Student: What chemical problem does this site on CsoR, a copper-sensing transcriptional repressor, pose for a nanobody?

Tutor: It is a mostly helical surface where arginines and acidic residues lie among small polar and nonpolar side chains. A binder has to fit that shape while accommodating its charges. All the structures and outcomes we discuss are computed by a structure prediction model, not measured.

Student: The target sequence is: MTEHEHLHAHDHPHGHTHTHQSHEAIIKRLKRADGHLRSIITMIEEGRECVDIAQQLHAVEKAVCQAKRTLIQDHIDHCLEDTVAALSNGDRSSLEEFKQITKYL

The starting nanobody, numbered sequentially along its chain, is: EVQLVESGGGLVQPGGSLRLSCAASGRTIRTYIMGWFRQAPGQEREFVALIYAYTDNTDYSDSAKGRFTISRDNAKNTVYLQMNSLKPEDTGVYFCAADEDNAFDFAYWGQGTQVTVSS

Computed backbone of the complex, before any changes:
Amino acid sequence: MTEHEHLHAHDHPHGHTHTHQSHEAIIKRLKRADGHLRSIITMIEEGRECVDIAQQLHAVEKAVCQAKRTLIQDHIDHCLEDTVAALSNGDRSSLEEFKQITKYL
Amino acid sequence: EVQLVESGGGLVQPGGSLRLSCAASGRTIRTYIMGWFRQAPGQEREFVALIYAYTDNTDYSDSAKGRFTISRDNAKNTVYLQMNSLKPEDTGVYFCAADEDNAFDFAYWGQGTQVTVSS
Repeated sequence: MTEHEHLHAHDHPHGHTHTHQSHEAIIKRLKRADGHLRSIITMIEEGRECVDIAQQLHAVEKAVCQAKRTLIQDHIDHCLEDTVAALSNGDRSSLEEFKQITKYL
Repeated sequence: EVQLVESGGGLVQPGGSLRLSCAASGRTIRTYIMGWFRQAPGQEREFVALIYAYTDNTDYSDSAKGRFTISRDNAKNTVYLQMNSLKPEDTGVYFCAADEDNAFDFAYWGQGTQVTVSS
């Protein structure tokens, strides 16, 4: 029973359940962006006007950015939960991991 | 601003077919991503099908793929959902939606049309 690697059986499940639901939303948004991008390629092949193509590209860019932000926010939440749990043990590894992900903001 | 009105719902036996229509007014739907969603009692609204702006490219949910077809008639400013091989689990209120902007935040919704699949 490896949890995500997974948590061992009977570990605290809260972070996993939350992360799993957010991953579904992230995946759905990315799948829609993928289909949208393929449709934009079709627009280019059909010779649609550049302003229309640009507008649609802008929409895809925003969708990917929103997926990225959700992913980062979920990881930040996870790191904060781990940090709270680890503070009684003097463990600061979650804090360093938190610093690493911020470079993608 | 666009207004959307669905029609074509009804009672049908399992294995039957229905064609839903979504008449749009206010703006041409050619420039919108248009979609169909459905909601069963006590459930959250779920994605069924969409058709992309300017093109006839489409995407479907796993439950709709192979049975449902979304299409668009720009001259009539109307989107259709052809539903074949209907099952009782397809029962619900079907909504037409338009995504004018980005990120698939559908801003415009119809009032819905009831589809009931039962013997």

What if we combine the binder mutations I33→L, Y54→R and F104→W?

Tutor: That is expected to hurt. In the parent sequence, I33 in CDR1 rests against target H36, Y54 in CDR2 against target M43, D52 and Q56, and F104 in CDR3 against target R32 and H36. The variant has no reliable placement, and no single mutation can be blamed.

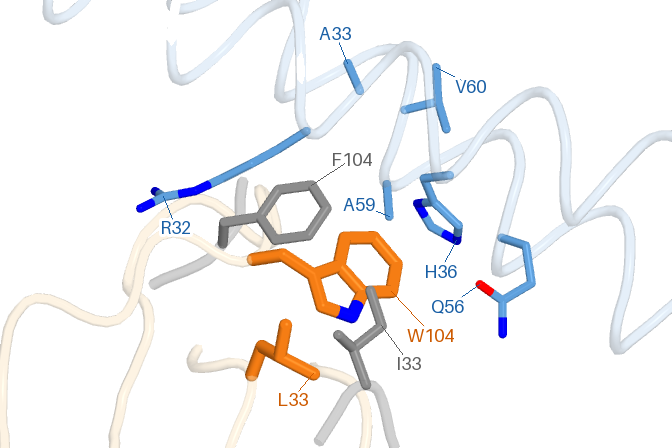
F104→W and I33→L near target R32 and H36, with old side chains gray, new ones orange and target residues blue. The close-ups each come from a single predicted structure, whose polar contacts are dashed; the text counts only contacts that most of the models share.

Student: And Y54→F alone?

Tutor: It is expected to make little difference. Removing the hydroxyl loses a hydrogen bond to target D52, but the ring packing and the backbone hydrogen bond to target R48 survive. The hydroxyl seems dispensable, and the parent sequence stays.

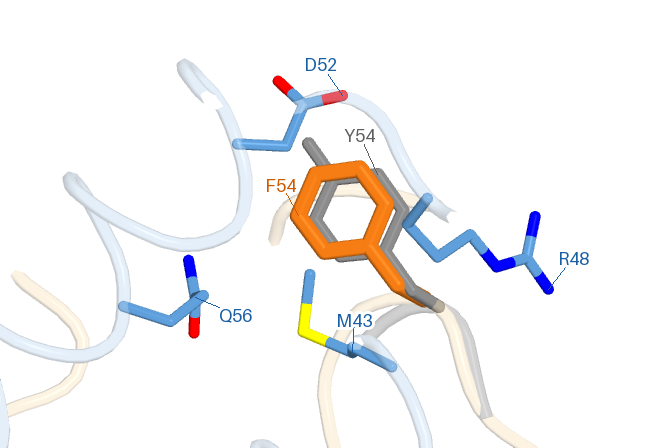
Y54→F beside target M43, R48, D52 and Q56.

Student: What about I33→F, Y52→F and A53→F?

Tutor: These are expected to hurt. Binder Y52, in CDR2, lies over target G35, H36 and S39 and hydrogen-bonds to the H36 backbone, while binder A53 only grazes the target. No dependable pose emerges. The missing hydroxyl or the added bulk at 33 and 53 could be responsible.

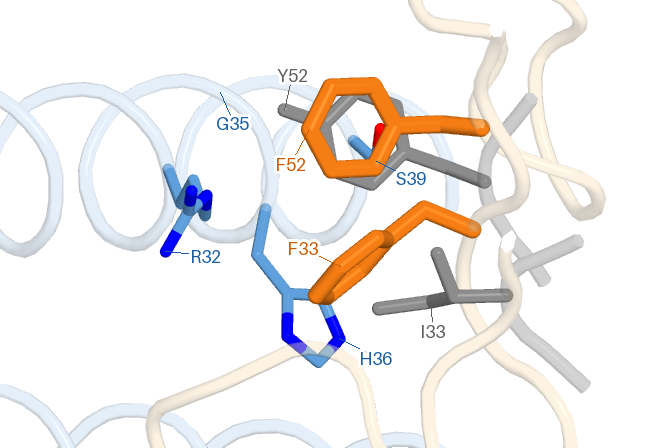
Y52→F and I33→F near target G35, H36 and S39.

Student: Suppose we make Y52→H, T55→S and A103→L.

Tutor: The combination is expected to hurt. Besides shortening Y52, it alters T55 in CDR2, which hydrogen-bonds to target S39 and packs against T42, and A103 in CDR3, whose backbone bonds to target R29. The docking becomes too uncertain to show which matters.

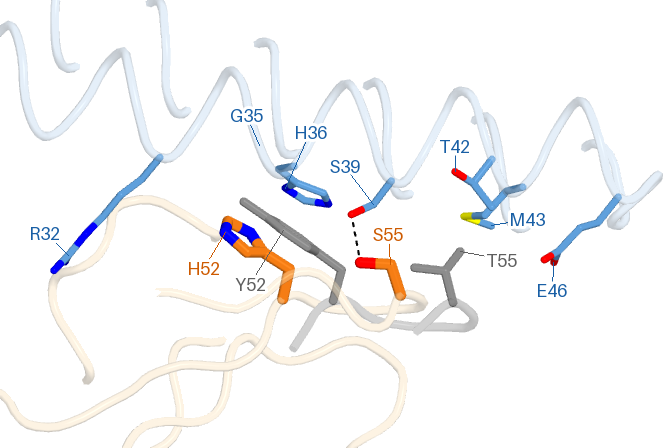
Y52→H and T55→S near target H36, S39 and T42.

Student: How does F104→D fare?

Tutor: It is expected to help. The phenylalanine rests against target R32 and H36, whereas the aspartate forms salt bridges with target R29 and R32. A carboxylate apparently suits this positively charged patch better than a neutral ring does. This variant becomes the parent sequence.

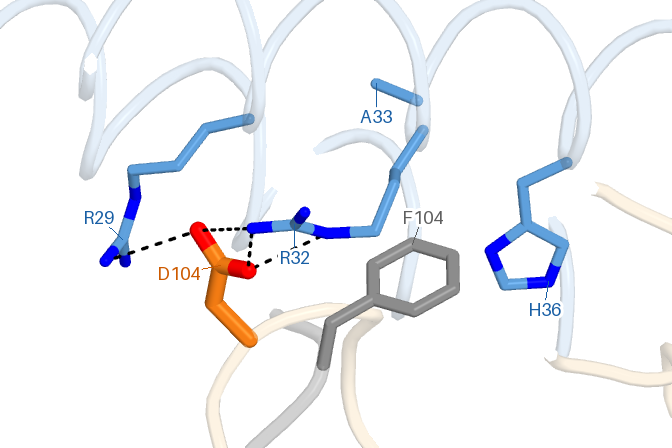
F104→D beside target R29, R32 and H36.

Student: From there, what about I33→P, Y52→F and T55→E?

Tutor: They are expected to hurt badly, and the pose is unresolved. Proline may distort the backbone where I33 meets target H36, phenylalanine lacks Y52's hydroxyl, and glutamate puts a longer, charged group where T55 meets target S39 and T42. Any could contribute.

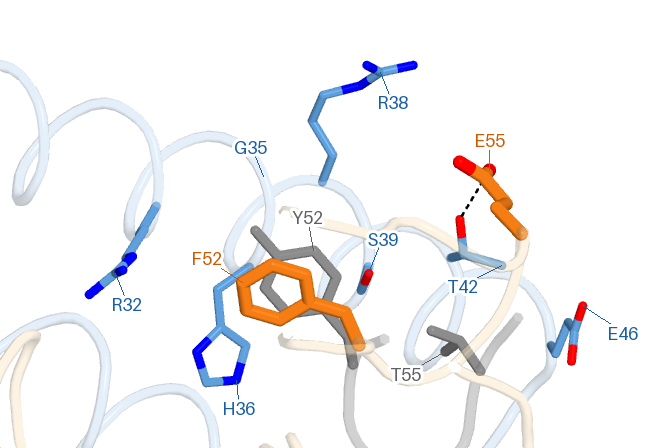
Y52→F and T55→E near target H36, S39 and T42.

Student: And Y52→S, Y54→R and N102→S?

Tutor: Together they are expected to hurt greatly. Binder N102, in CDR3, has no consistent contact in this parent sequence, but both tyrosines lie against the target. Losing their rings plausibly explains why no trustworthy pose remains, though the mutations aren't separated.

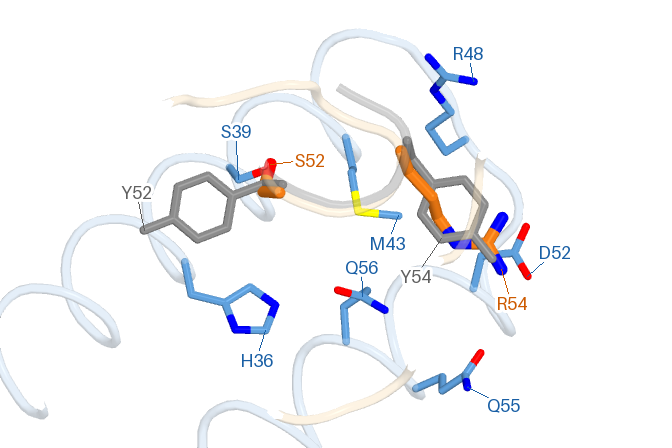
Y54→R and Y52→S, with the variant overlaid on the earlier pose, near target H36, S39, M43 and D52.

Student: What does T55→S do by itself?

Tutor: It is expected to hurt severely, leaving no reliable placement. Serine keeps a hydroxyl that could bond to target S39 but lacks threonine's methyl group. I infer that the methyl matters, through packing near target T42 or by keeping the hydroxyl oriented.

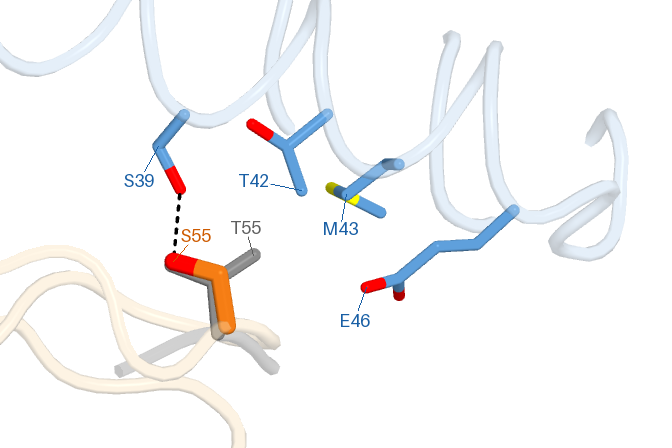
T55→S beside target S39, T42 and M43.

Student: What about R30→S, Y54→F and E100→R?

Tutor: This set is expected to help. Serine in CDR1 removes a positive charge close to target R48, probably easing repulsion. F54 keeps the ring packing, and position 100 in CDR3 only skims target Q55 and A59 before and after. Binder D104 gains a hydrogen bond to target H36 but loses its salt bridge to R29, and binder I33 leaves H36. Credit can't be assigned, and all three mutations enter the parent sequence.

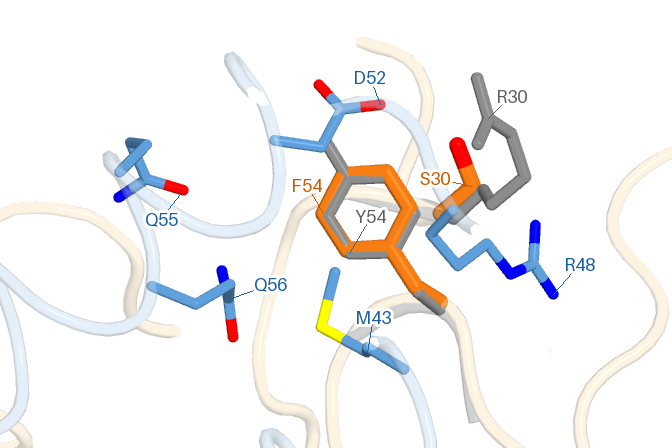
Y54→F and R30→S near target M43, R48 and D52.

Student: How about Y52→L?

Tutor: Expect it to hurt a great deal. The tyrosine now hydrogen-bonds to the backbone of target R32 as well as H36, and covers G35 and S39. Leucine offers neither a flat ring nor a hydroxyl, which may be why the variant finds no convincing pose. Glycine leaves the helix exposed enough for a ring to lie close.

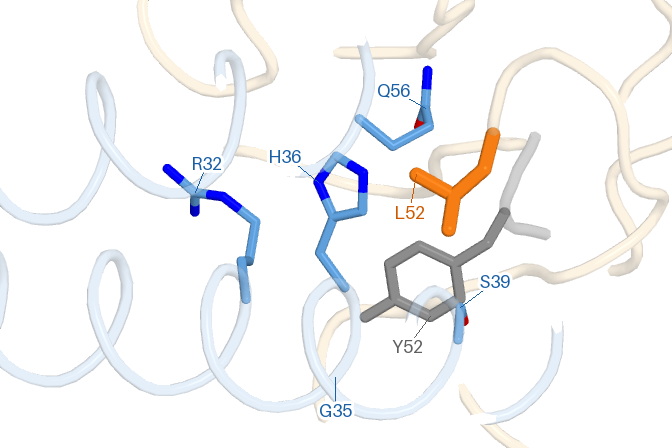
Y52→L beside target R32, G35, H36 and S39.

Student: And T31→Q, F54→I and A103→Q?

Tutor: They are expected to hurt considerably. Binder T31 in CDR1 just brushes target Q56, F54 packs against target M43, D52 and Q56, and A103 sits against target K62. Branched isoleucine may replace the ring poorly, or glutamine may crowd its neighbours. Without a dependable pose, we can't tell.

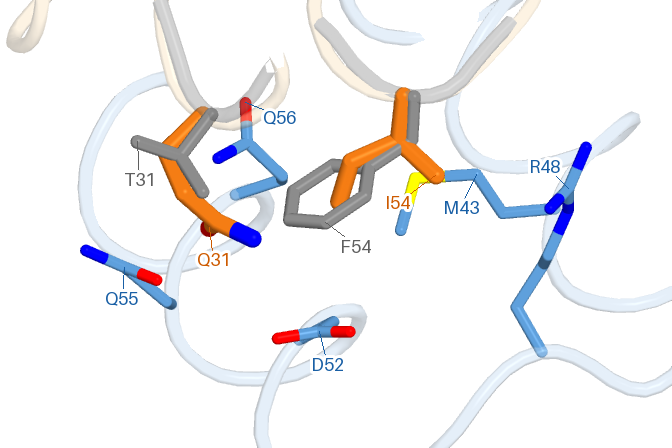
F54→I and T31→Q near target M43, D52 and Q56.

Student: What happens with F106→A?

Tutor: It is expected to hurt badly. This CDR3 ring rests against target R32, and alanine makes no lasting contact. The pose shifts, and the backbone bonds from binder A103 to target R29 and binder D104 to target R32 disappear. The ring may help hold the loop against the arginines.

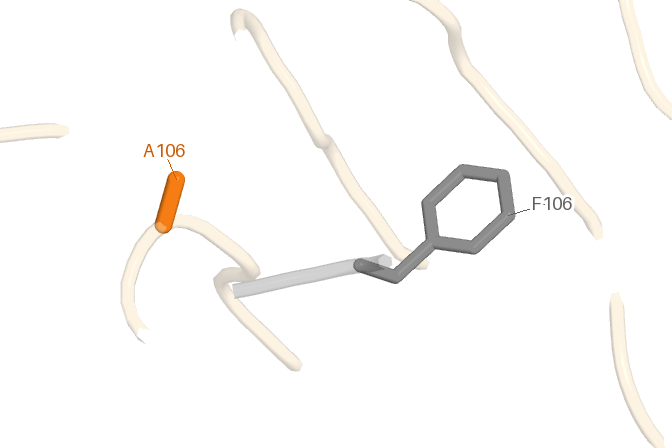
F106→A, with the old binder overlaid on the new pose and no target residue close enough to draw.

Student: What about F54→Y, D105→E and F106→Y?

Tutor: The variant is expected to hurt. Y54 regains its hydrogen bond to target D52 but loses the backbone bond to R48. E105, in CDR3, preserves the salt bridge that D105 makes with target R29, while Y106 hardly reaches target R32. Binder Y52 and D104 also lose their hydrogen bonds to R32, so the cost may be spread across the interface.

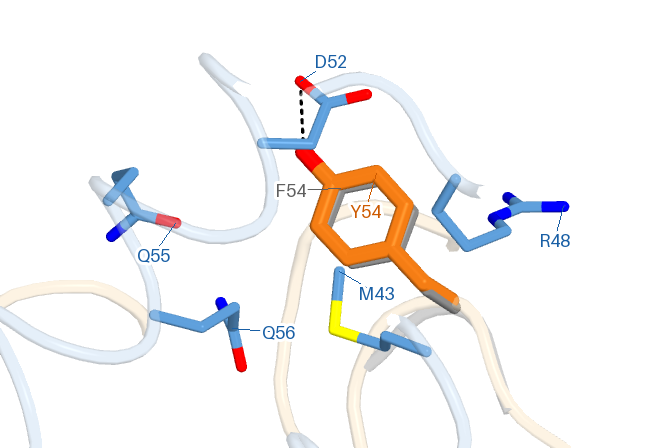
F54→Y beside target M43, R48, D52 and Q56.

Student: And R100→F?

Tutor: That is expected to hurt substantially. Arginine only skims target Q55 and A59, and phenylalanine only Q55, so the local contacts explain little. Elsewhere, binder Y52 and D104 lose hydrogen bonds to target R32, and D104 to H36, suggesting an indirect effect on how the loops sit.

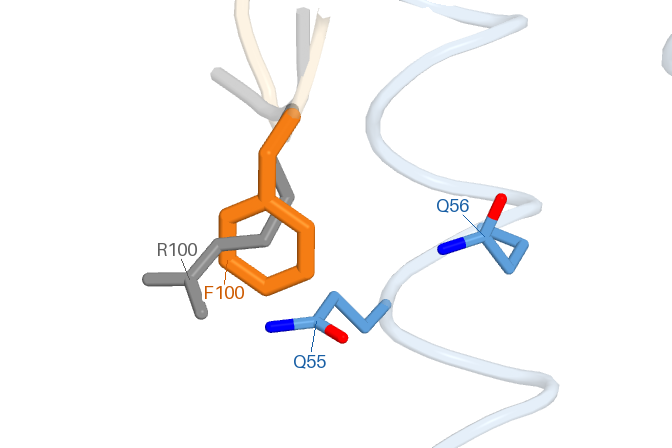
R100→F near target Q55 and Q56.

Student: What does D105→E do alone?

Tutor: It is expected to hurt heavily. The salt bridge from binder 105 to target R29 disappears. Binder D104 picks up R29, but both it and A103 lose backbone bonds to the arginines. Since glutamate does keep the bridge alongside F54→Y and F106→Y, the extra methylene's effect seems to depend on its surroundings.

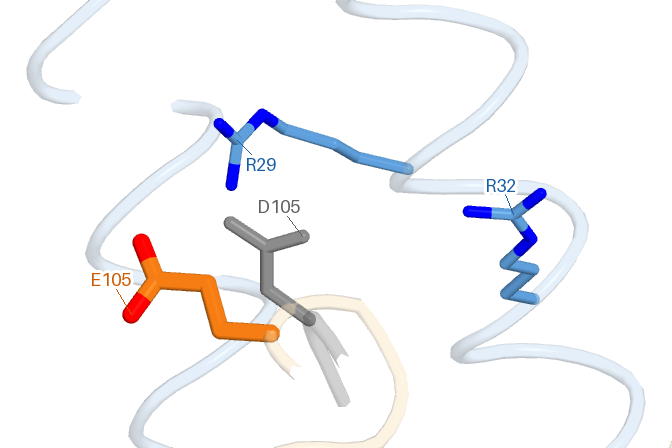
D105→E near target R29 and R32.

Student: Suppose we combine F54→Y, T55→Y and N57→P.

Tutor: These are expected to hurt sharply, with no clear pose. Binder T55 and N57 in CDR2 form a pair: T55 bonds to target S39 and packs on T42, while N57 does the reverse. A bulky ring and a proline probably disrupt that fit, though neither is isolated.

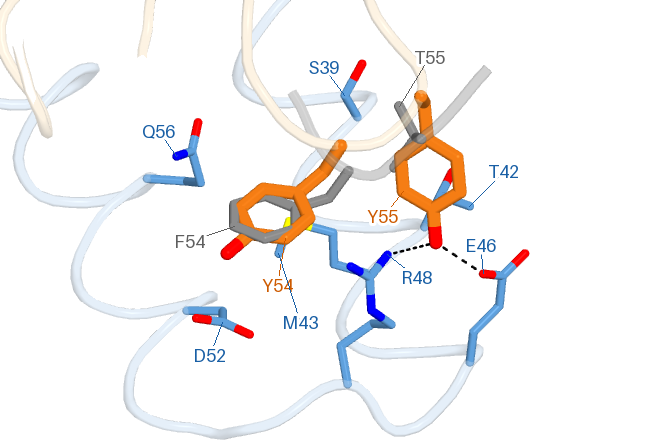
F54→Y and T55→Y near target S39, T42, M43 and D52.

Student: What about N57→G, R100→K and A103→S?

Tutor: Expect them to hurt markedly. Glycine removes the side chain that bonds to target T42, lysine keeps the charge near target Q55 with a different shape, and serine adds a hydroxyl near target K62. The placement is too uncertain to single out a cause.

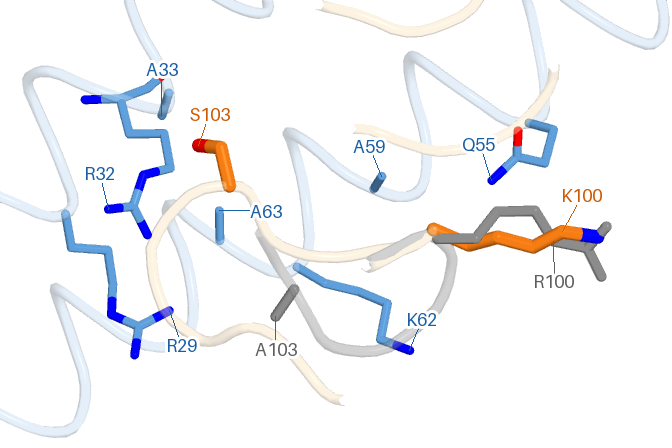
A103→S and R100→K, with the variant overlaid on the earlier pose, near target R29, Q55 and K62.

Student: And T28→S, I29→V and A103→P?

Tutor: They are expected to help. Neither CDR1 position has a consistent target contact before or after. P103 trades alanine's contacts with target R29 and K62 for packing against R32 and H36. The pose shifts: binder D104 leaves target R32, which now meets framework F47 and forms a salt bridge with D59 in CDR2. Binder T55 also reaches target M43. Proline may stiffen CDR3 in a useful shape, but its role isn't isolated. All three mutations join the parent sequence.

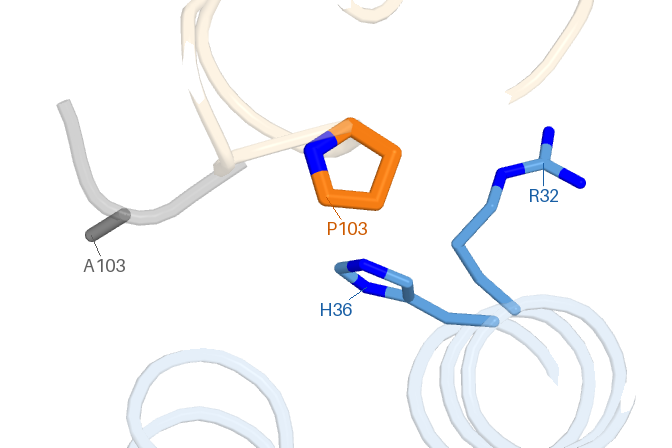
A103→P beside target R32 and H36, with the old binder overlaid on the new pose.

Student: How does T55→S fare in this parent sequence?

Tutor: It is expected to hurt, though less than before. Serine keeps the hydrogen bond to target S39 and the contact with T42, but loses M43. That again suggests the methyl contributes to the fit, and threonine stays.

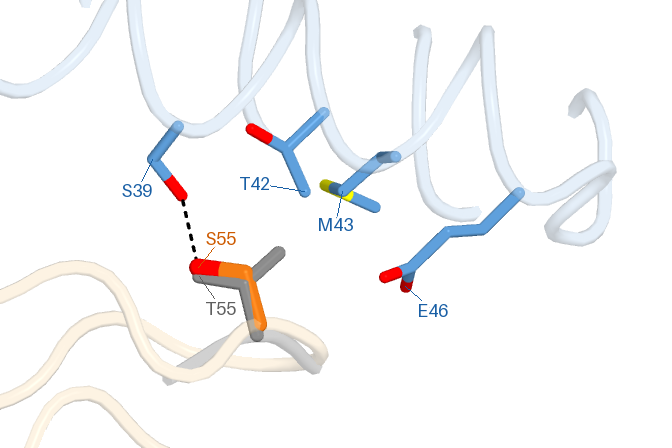
T55→S near target S39, T42 and M43.

Student: Which design is best overall?

Tutor: The one carrying T28→S, I29→V, R30→S, Y54→F, E100→R, A103→P and F104→D. It is predicted to be far better than the start, with moderate confidence in its interface.

Its sequence is: EVQLVESGGGLVQPGGSLRLSCAASGRSVSTYIMGWFRQAPGQEREFVALIYAFTDNTDYSDSAKGRFTISRDNAKNTVYLQMNSLKPEDTGVYFCAADRDNPDDFAYWGQGTQVTVSS

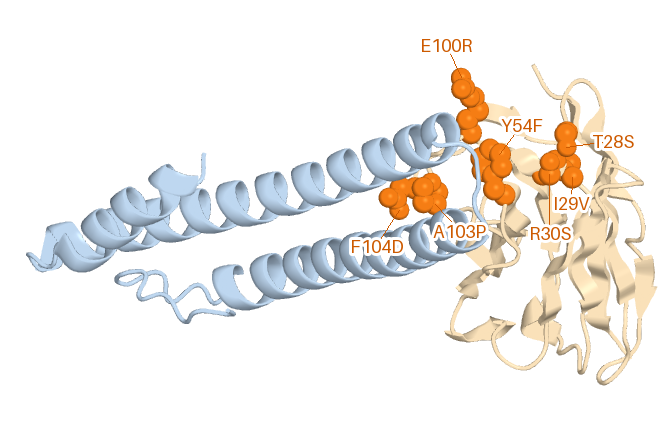
The final complex, with the target pale blue, the binder pale orange and side chains that differ from the start as orange spheres.

Student: So what does this target want from a binder?

Tutor: The predictions favor a closely fitted CDR2: tyrosine at 52 over target G35, H36 and S39, an aromatic ring at 54 against target M43 and D52, and threonine at 55 with asparagine at 57 gripping target S39 and T42.

They also favor acidic partners for the target's arginines, with binder D104 pairing with R29 and binder D59 with R32. Binder F47, L50 and P103 pack around that R32, while binder R100 and D101 hydrogen-bond to target Q55.

They disfavor leucine at binder 52, serine at 55, phenylalanine at 100 and, in the parent sequence where they appear singly, glutamate at 105 and alanine at 106. A positive charge near target R48 may also be worth avoiding. Even a conservative swap can be costly here, so the predictions favor preserving side-chain shape as well as chemistry.